The target was an EVE domain-containing protein from Cyanophyceae.

Target sequence: MNYWLFQANPNYYRLLDAIKELQEMPWLVTRYAKEIAVGDGVLVWMSGENAGVYAIAEVIEPPQILKEISDLDYWLDPNKFKKNRLHVKIRFIRKLIGQPLRRFELKYDRTLQNLLVIRAPNSTNFKVTPQEWERVYQLKG

Starting minibinder sequence: MPLSPEDQAELRRIYAELERLARRRPRSPGDDEELDMAIDRFYERFGDNLELVAAFVAYVAENF

Folding the sequences together gives this model.
Amino acid sequence: MNYWLFQANPNYYRLLDAIKELQEMPWLVTRYAKEIAVGDGVLVWMSGENAGVYAIAEVIEPPQILKEISDLDYWLDPNKFKKNRLHVKIRFIRKLIGQPLRRFELKYDRTLQNLLVIRAPNSTNFKVTPQEWERVYQLKG
Amino acid sequence: MPLSPEDQAELRRIYAELERLARRRPRSPGDDEELDMAIDRFYERFGDNLELVAAFVAYVAENF
């Protein structure tokens, strides 16, 4: 079992509404396509001023090319969606809308302070160590 | 069916850029940004060509 962090930019995608309203959603894959597998754990990160982990999820369908996505309505500008890109499907296990794990909490946590998302806000998919995953579960699981 | 010379040249430039990125060691967060830009460049021009998309997706999955 591997662990991942998937990042969305709220300037382009209504992530909090999607987390609140959906049980499952597709997620763009730009890296690690051969490593991401069904059953893998996912930390759902919102970037920007209120950056943090807003959900815990699992991969339920492997990477596949999608012509259309079920969550297009959550894109602020649907014309920016590019069809035929690789996606996985995730299912939310825990929704943290009211109690996210904020970026500033990560920066001061000995286990979580090295998460790459803190320094690399433009990537979509990040690796997470088993130790980092376990720490998030201790805090928010 | 055949790509125009301009399309062929652009496709070659995109793959040349990807090959440069795949060879870089150590990889950095900036390399991820460059990869995302190259992928966007591919899809902007070739995203409706399913044969090219399948090959491109396979290449990226193998090397990144």

All structures and binding outcomes described here were computed, and none was confirmed by experiment.

Design 1 introduced D36E/V57A into the starting binder, the first incumbent, and was predicted to bind far worse. In binder helix 2, the longer E36 formed hydrogen bonds to target T30, S123 and T124, where D36 had only grazed the surface. In helix 3, A57 still lay against target I65 and L86. However, binder D32 and I39 lost their packing against target R31 and T30, respectively, which may have outweighed the new bonds.

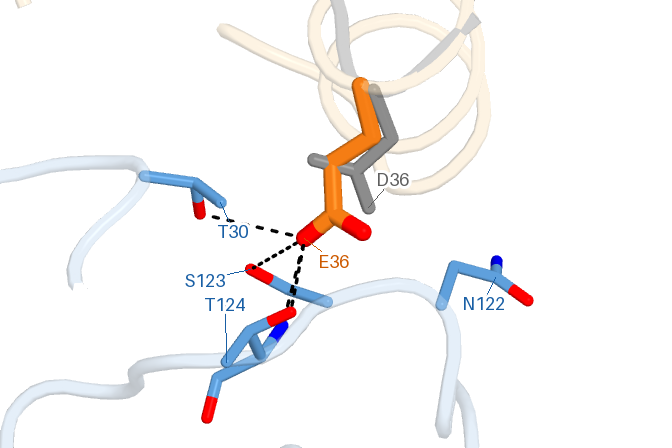
D36E is shown with the old side chain in gray, the new one in orange, and target T30, N122, S123 and T124 in blue. In every panel, a dashed line is a polar contact in that particular model; only those that persist from model to model count as bonds in the text.

Design 2, E33D/L35I/L50Y, was inferior to the incumbent by the score. Shortening binder E33 in helix 2 removed its hydrogen bond to target N122, while nearby I35 retained contact with target R31. In helix 3, Y50 gave up the leucine's contact with target N84. Binder D32 and I39 again lost their packing, so the cost could not be assigned to one mutation.

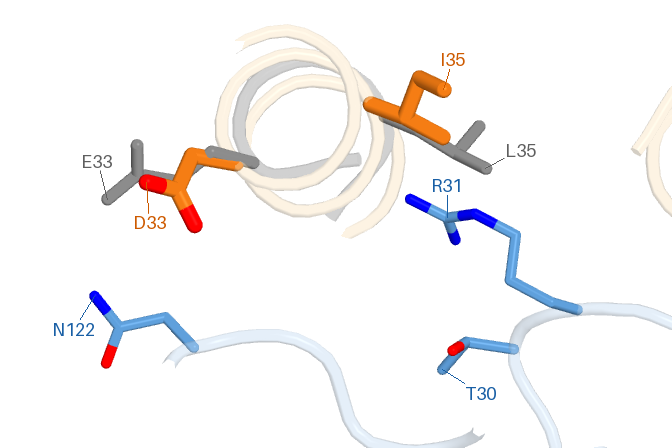
E33D and L35I are shown with target T30, R31 and N122.

Design 3 carried V53N/E62F/F64Y and was much less likely to bind, by the model. No reliable complex emerged. In the incumbent, E62 in helix 3 formed a salt bridge with target K34, which phenylalanine could not supply. Binder V53 had lightly contacted target I65 and N84, and the terminal F64 had shared a backbone hydrogen bond with target Y32, so those changes may also have contributed.

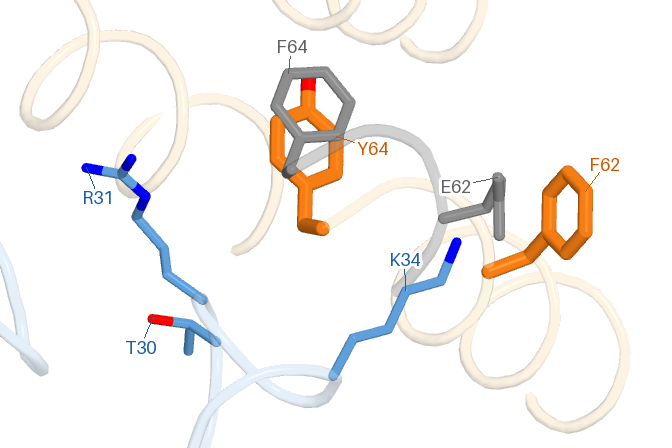
F64Y and E62F are shown with target T30, R31 and K34.

With G30E/E44D, both in helix 2, design 4 left predicted binding about unchanged and was not retained. Binder position 30 made no consistent contact as either residue. D44 gained a salt bridge to target K82, but the added charge pair brought no evident net benefit.

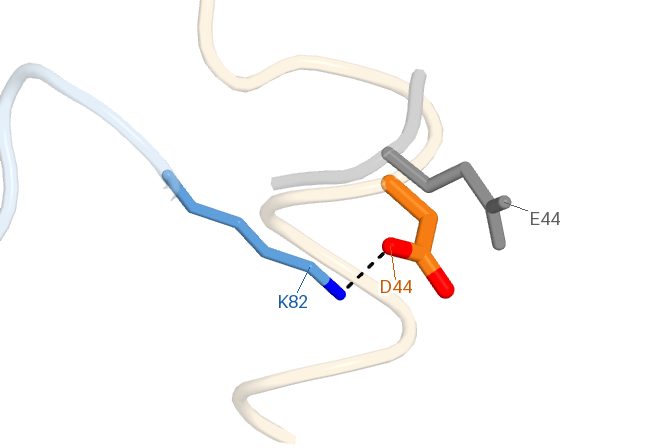
E44D is shown with target K82.

Design 5, E33P/D48S/F64P, had far weaker predicted binding and could not be placed on the target with confidence. Serine lacked the charge with which binder loop residue D48 had paired with target K83. The prolines, which have no backbone amide hydrogen, may have distorted helix 2 near target N122 and disturbed the terminal backbone bond to target Y32.

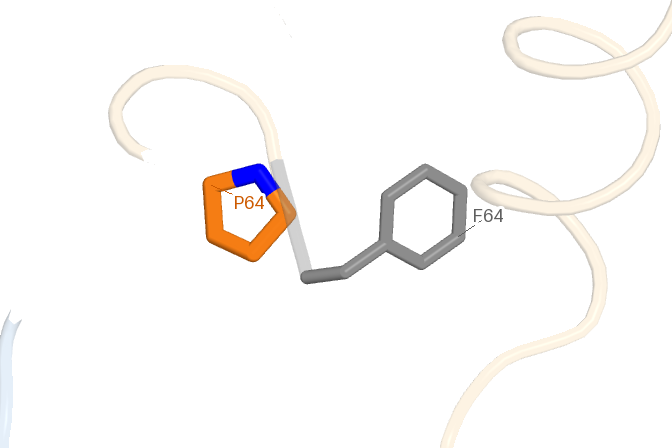
F64P is shown with the variant overlaid on the incumbent's pose.

Design 6 combined D36E/V53A, was predicted to bind better, and became the incumbent. Binder E36 hydrogen-bonded to target T30 and to both the side chain and backbone of T124, and rested against T30 and S123. Glutamate's extra methylene apparently supplied reach that aspartate lacked. In helix 3, A53 kept only slight contact with target N84. Binder Y43 and E44 gained contacts with target K82, and D48 with K83, although D32 lost packing against target R31. Because design 1 also contained D36E, its value seemed to depend on the accompanying mutation.

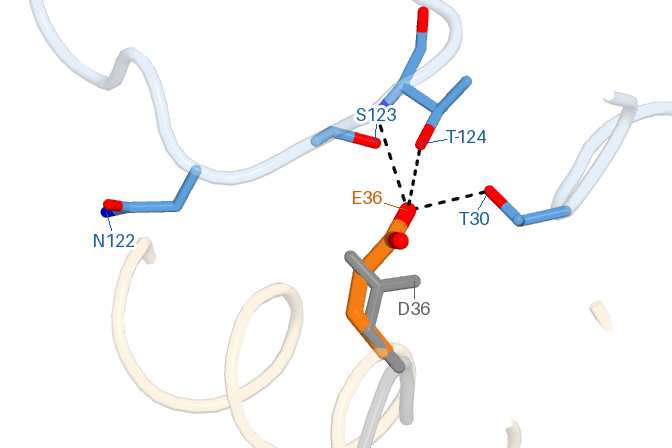
D36E is shown with target T30, N122, S123 and T124.

Design 7, E36D/Y43D, was far inferior to the new incumbent by the score, and its binding mode was unresolved. The reversion shortened the side chain that had reached target T30 and T124. Further along helix 2, binder Y43 had lain against target K82, N84 and R85 and hydrogen-bonded to the N84 backbone, a span that a small aspartate was unlikely to cover.

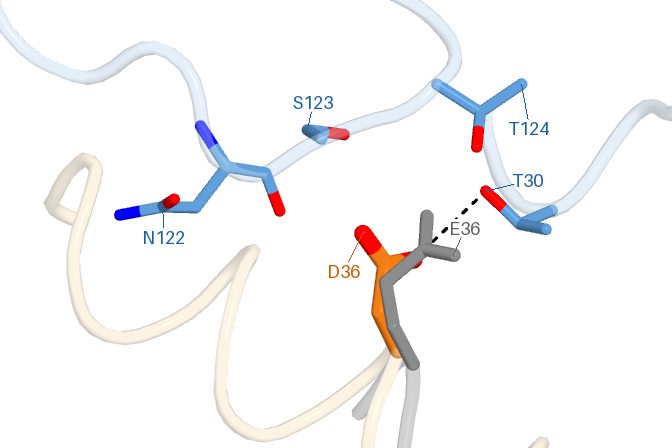
E36D is shown with target T30, N122, S123 and T124.

Design 8 introduced E33Q/V57A and was about level with the incumbent by the score, so it was not adopted. Binder Q33 contacted target N122 more fully than E33 had, and A57 still met target I65 and L86. Binder Y43 and D48 lost packing against target N84 and K83, respectively. V57A was thus tolerated here, suggesting that it did not by itself explain design 1.

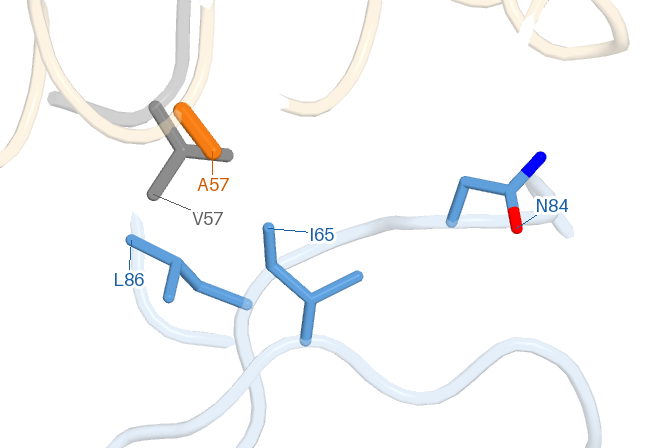
V57A is shown with target I65, N84 and L86.

For design 9, D32A/L50A/F64L, predicted binding was much weaker, and no dependable arrangement of the two chains was found. The alanines removed the carboxylate of binder D32, which had paired with target R31, and most of the L50 side chain, which had rested on target N84. F64L might also have unsettled the backbone bond to target Y32, but these effects could not be separated.

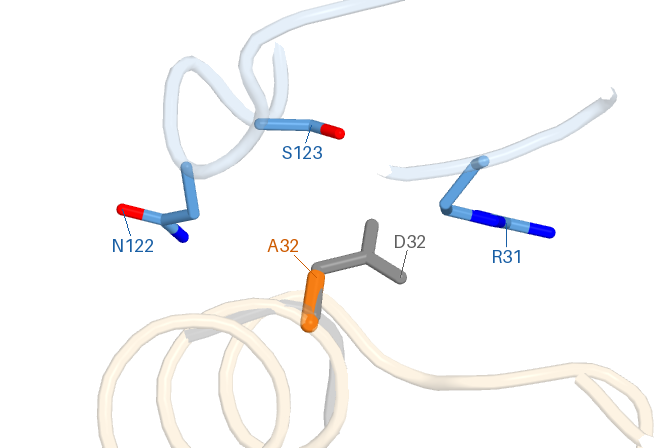
D32A is shown overlaid on the incumbent's pose, with target R31, N122 and S123.

Design 10, R27L/E44D/G47S, was superior by the score and became the incumbent, with D36E/V53A carried along. In the loop after helix 2, binder S47 kept the backbone hydrogen bond to target N84 and added packing against K82, while D44 gave up the salt bridge that E44 had made with that lysine. L27, in the loop before helix 2, brushed target R31, and binder F64 gained a backbone hydrogen bond to the same arginine. Removing a positive charge near R31 may have helped, although R27 had made no consistent contact in the previous incumbent and no mutation was tested alone.

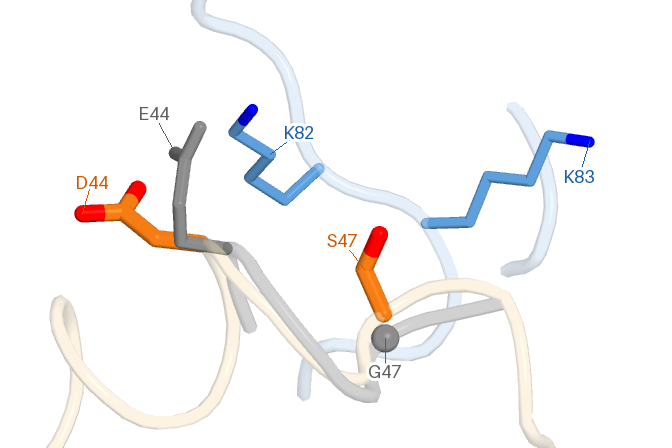
G47S and E44D are shown with target K82 and K83.

Design 11 carried E36K/D48Q and was predicted to bind far worse. Binder K36 lost the glutamate's hydrogen bonds to target T30 and T124 and merely skimmed N122, while Q48 lost the salt bridge to target K83. Both mutations made the binder more positive, which probably suited this lysine- and arginine-rich surface poorly.

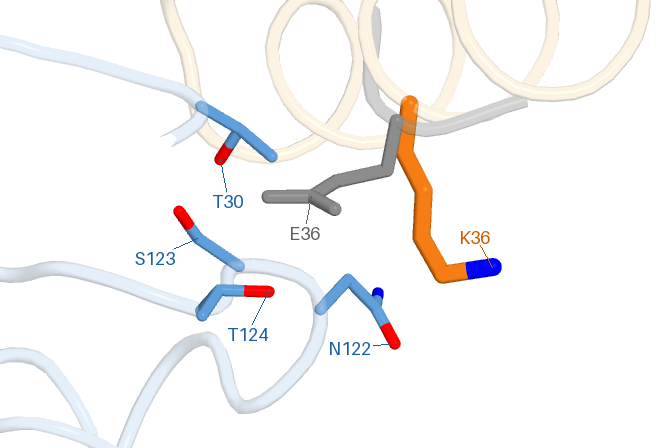
E36K is shown with target T30, N122, S123 and T124.

By the model, design 12, E36Q/Y43R, was much less likely to bind, and it yielded no trustworthy complex. Glutamine preserved the length of binder E36 but lacked its charge and replaced an acceptor oxygen with a donor group, possibly a poorer match for target T30 and T124. Arginine at binder position 43 would have put a positive charge where the aromatic ring had met target K82 and R85.

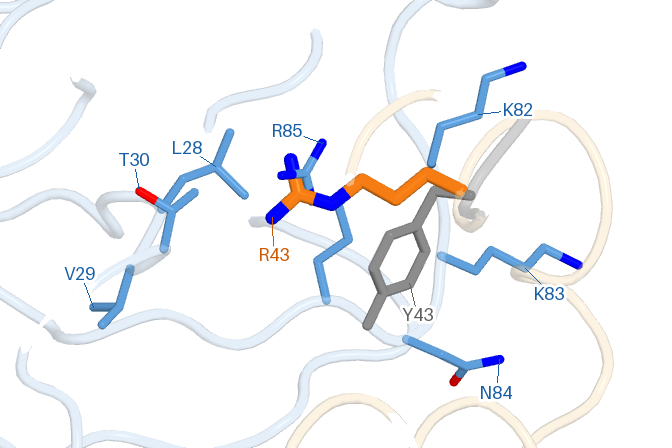
Y43R is shown overlaid on the incumbent's pose, with target residues including T30, K82, N84 and R85.

Design 13, G30N/E36Q/E62K, was also far inferior by the score, with its placement uncertain. Binder G30 had only just reached target N122. The other mutations removed the carboxylate at position 36 again and reversed the charge that had paired with target K34, either of which could plausibly have destabilized the interface.

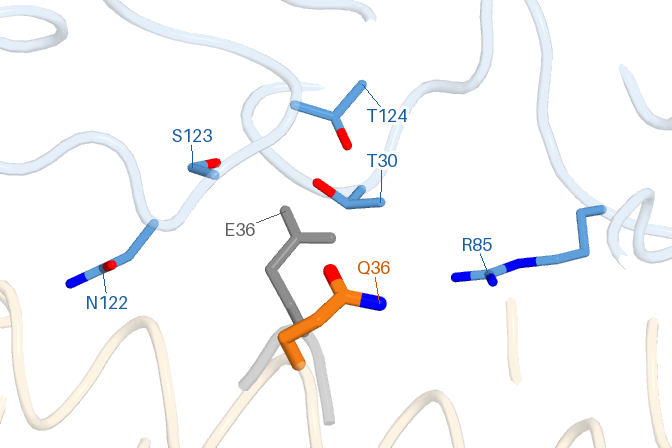
E36Q is shown with target T30, R85, N122, S123 and T124.

In design 14, E33Q/A54G/A61L greatly weakened predicted binding and left no well-defined complex. E33Q had been tolerated in design 8, which pointed toward the helix 3 mutations. Binder A54 had lightly touched target I65, and A61 had done the same with target A33 and K34. Glycine may have loosened the helix, or leucine crowded the target, but such slight contacts did not establish a cause.

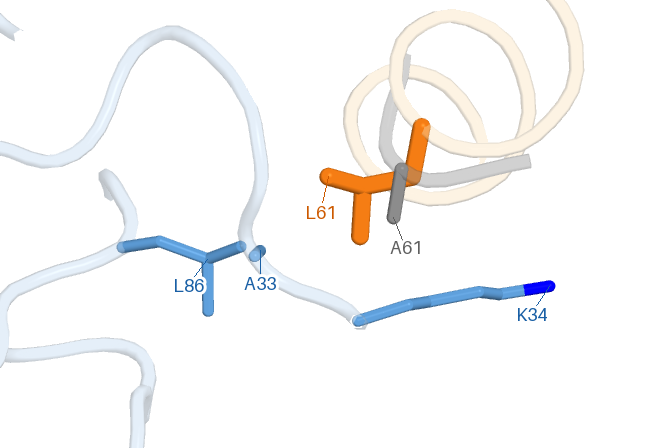
A61L is shown with target A33, K34 and L86.

Design 15, E33T/L35E/E36S, was predicted to bind far worse and adopted no convincing position on the target. In the incumbent, these helix 2 residues had engaged target N122, R31 and the T30/T124 pair, respectively. Serine was probably too short to replace E36, and any attraction between the new E35 and target R31 evidently did not compensate.

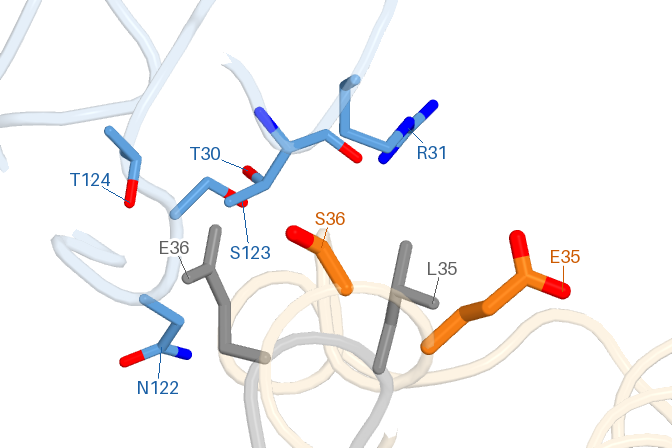
L35E and E36S are shown overlaid on the incumbent's pose, with target T30, R31, N122, S123 and T124.

Design 16 introduced D44A/L50W/F64L and was far inferior by the score. Binder position 44 remained marginal to target K82, and W50 contacted target K67 as well as N84. L64, however, lost the backbone hydrogen bonds to target R31 and Y32, suggesting that the phenyl ring had helped position the binder's terminus. Binder P29 also lost a backbone hydrogen bond to target N122, although L27 gained packing against target R31.

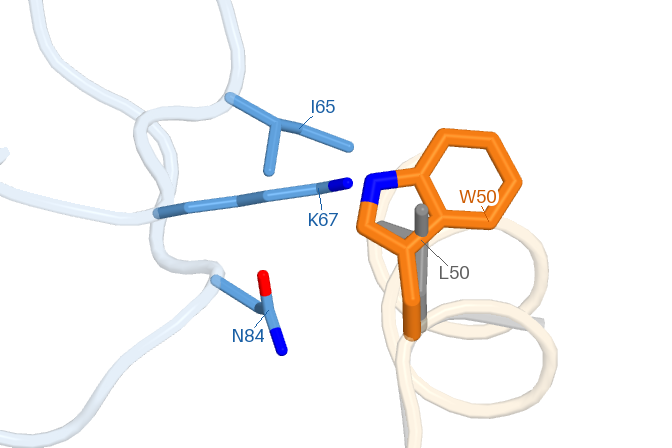
L50W is shown with target I65, K67 and N84.

Design 17, D40S/N49D/L50R, had weaker predicted binding than the incumbent. Replacing D40 in helix 2 removed its salt bridge to target R85. Binder R50 made only glancing contact with target N84, against which leucine had fitted, and loop position 49 remained peripheral. Binder E33 gained a hydrogen bond to target N122 as P29 lost one, and A53 settled against target N84, but these gains apparently fell short of the losses.

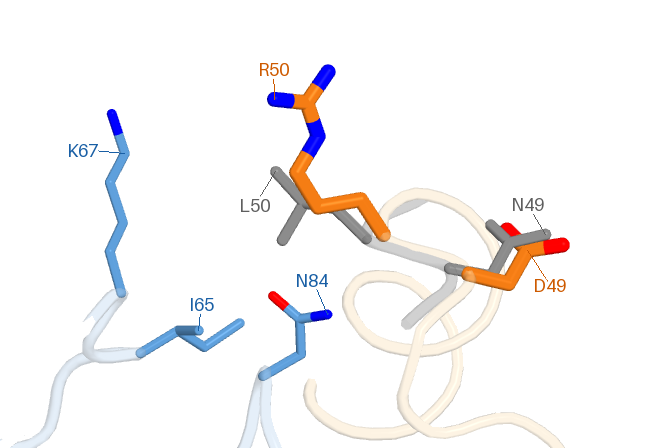
L50R and N49D are shown with target I65, K67 and N84.

Design 18, L50I/A53T, was much less likely to bind, by the model. Binder I50 largely withdrew from target N84, while T53 came to rest against it. Two β-branched residues on neighboring turns may have suited helix 3 poorly, but the small contact changes did not account for so large a decline.

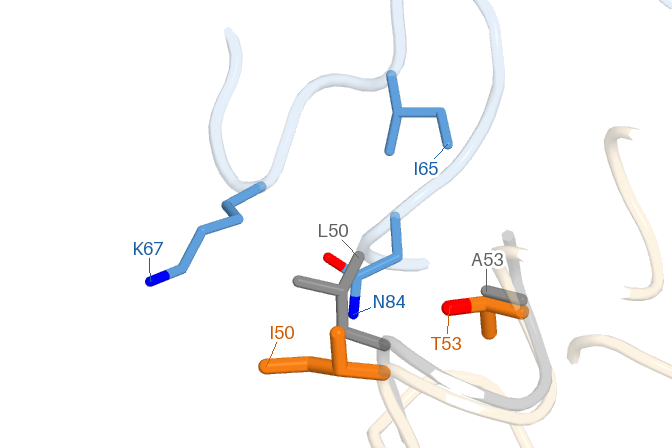
L50I and A53T are shown with target I65, K67 and N84.

The best binder overall was design 10, which differed from the start by R27L/D36E/E44D/G47S/V53A. It was predicted to bind far better than the starting sequence, and its interface was modelled with confidence.

Final sequence: MPLSPEDQAELRRIYAELERLARRRPLSPGDDEELEMAIDRFYDRFSDNLELAAAFVAYVAENF

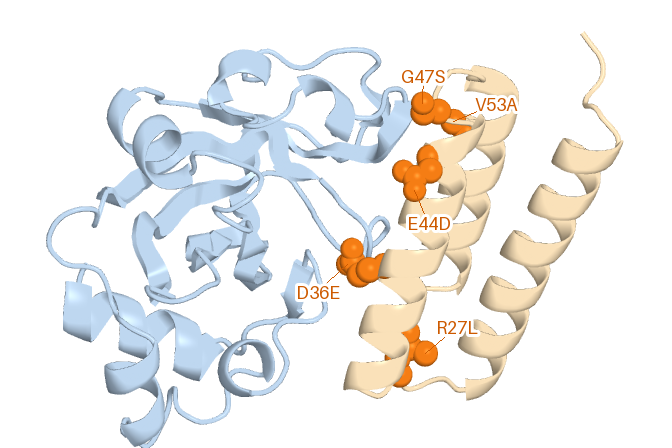
The final complex is shown with the target in pale blue, the binder in pale orange, and the side chains that differ from the start as orange spheres.

Taken together, the predictions favored a glutamate at binder position 36, long enough to hydrogen-bond to target T30 and T124, and a tyrosine at 43 lying across target K82, N84 and R85. They also favored acidic partners for the target's basic loop residues: binder D32 for R31, D40 for R85, D48 for K83 and E62 for K34. Nonpolar side chains supplied much of the remaining fit, with binder P29 against target A120, L35 against R31, I39 against T30, L50 against N84, and V57 against I65 and L86. Binder P29, S47 and F64 added backbone hydrogen bonds. Alanine at 53, serine at 47 and leucine at 27 accompanied the predicted gains, although none was isolated, and position 44 accepted either acidic residue.

The predictions disfavored designs that shortened, neutralized or reversed the charge of binder E36, replaced Y43, or removed the acids at 32, 40, 48 or 62. Every design that replaced L50 or F64, even conservatively, was predicted to bind worse, as were those that put a new proline or glycine into an interface helix. Because mutations always came in groups, these preferences were better supported for the combinations than for any single residue.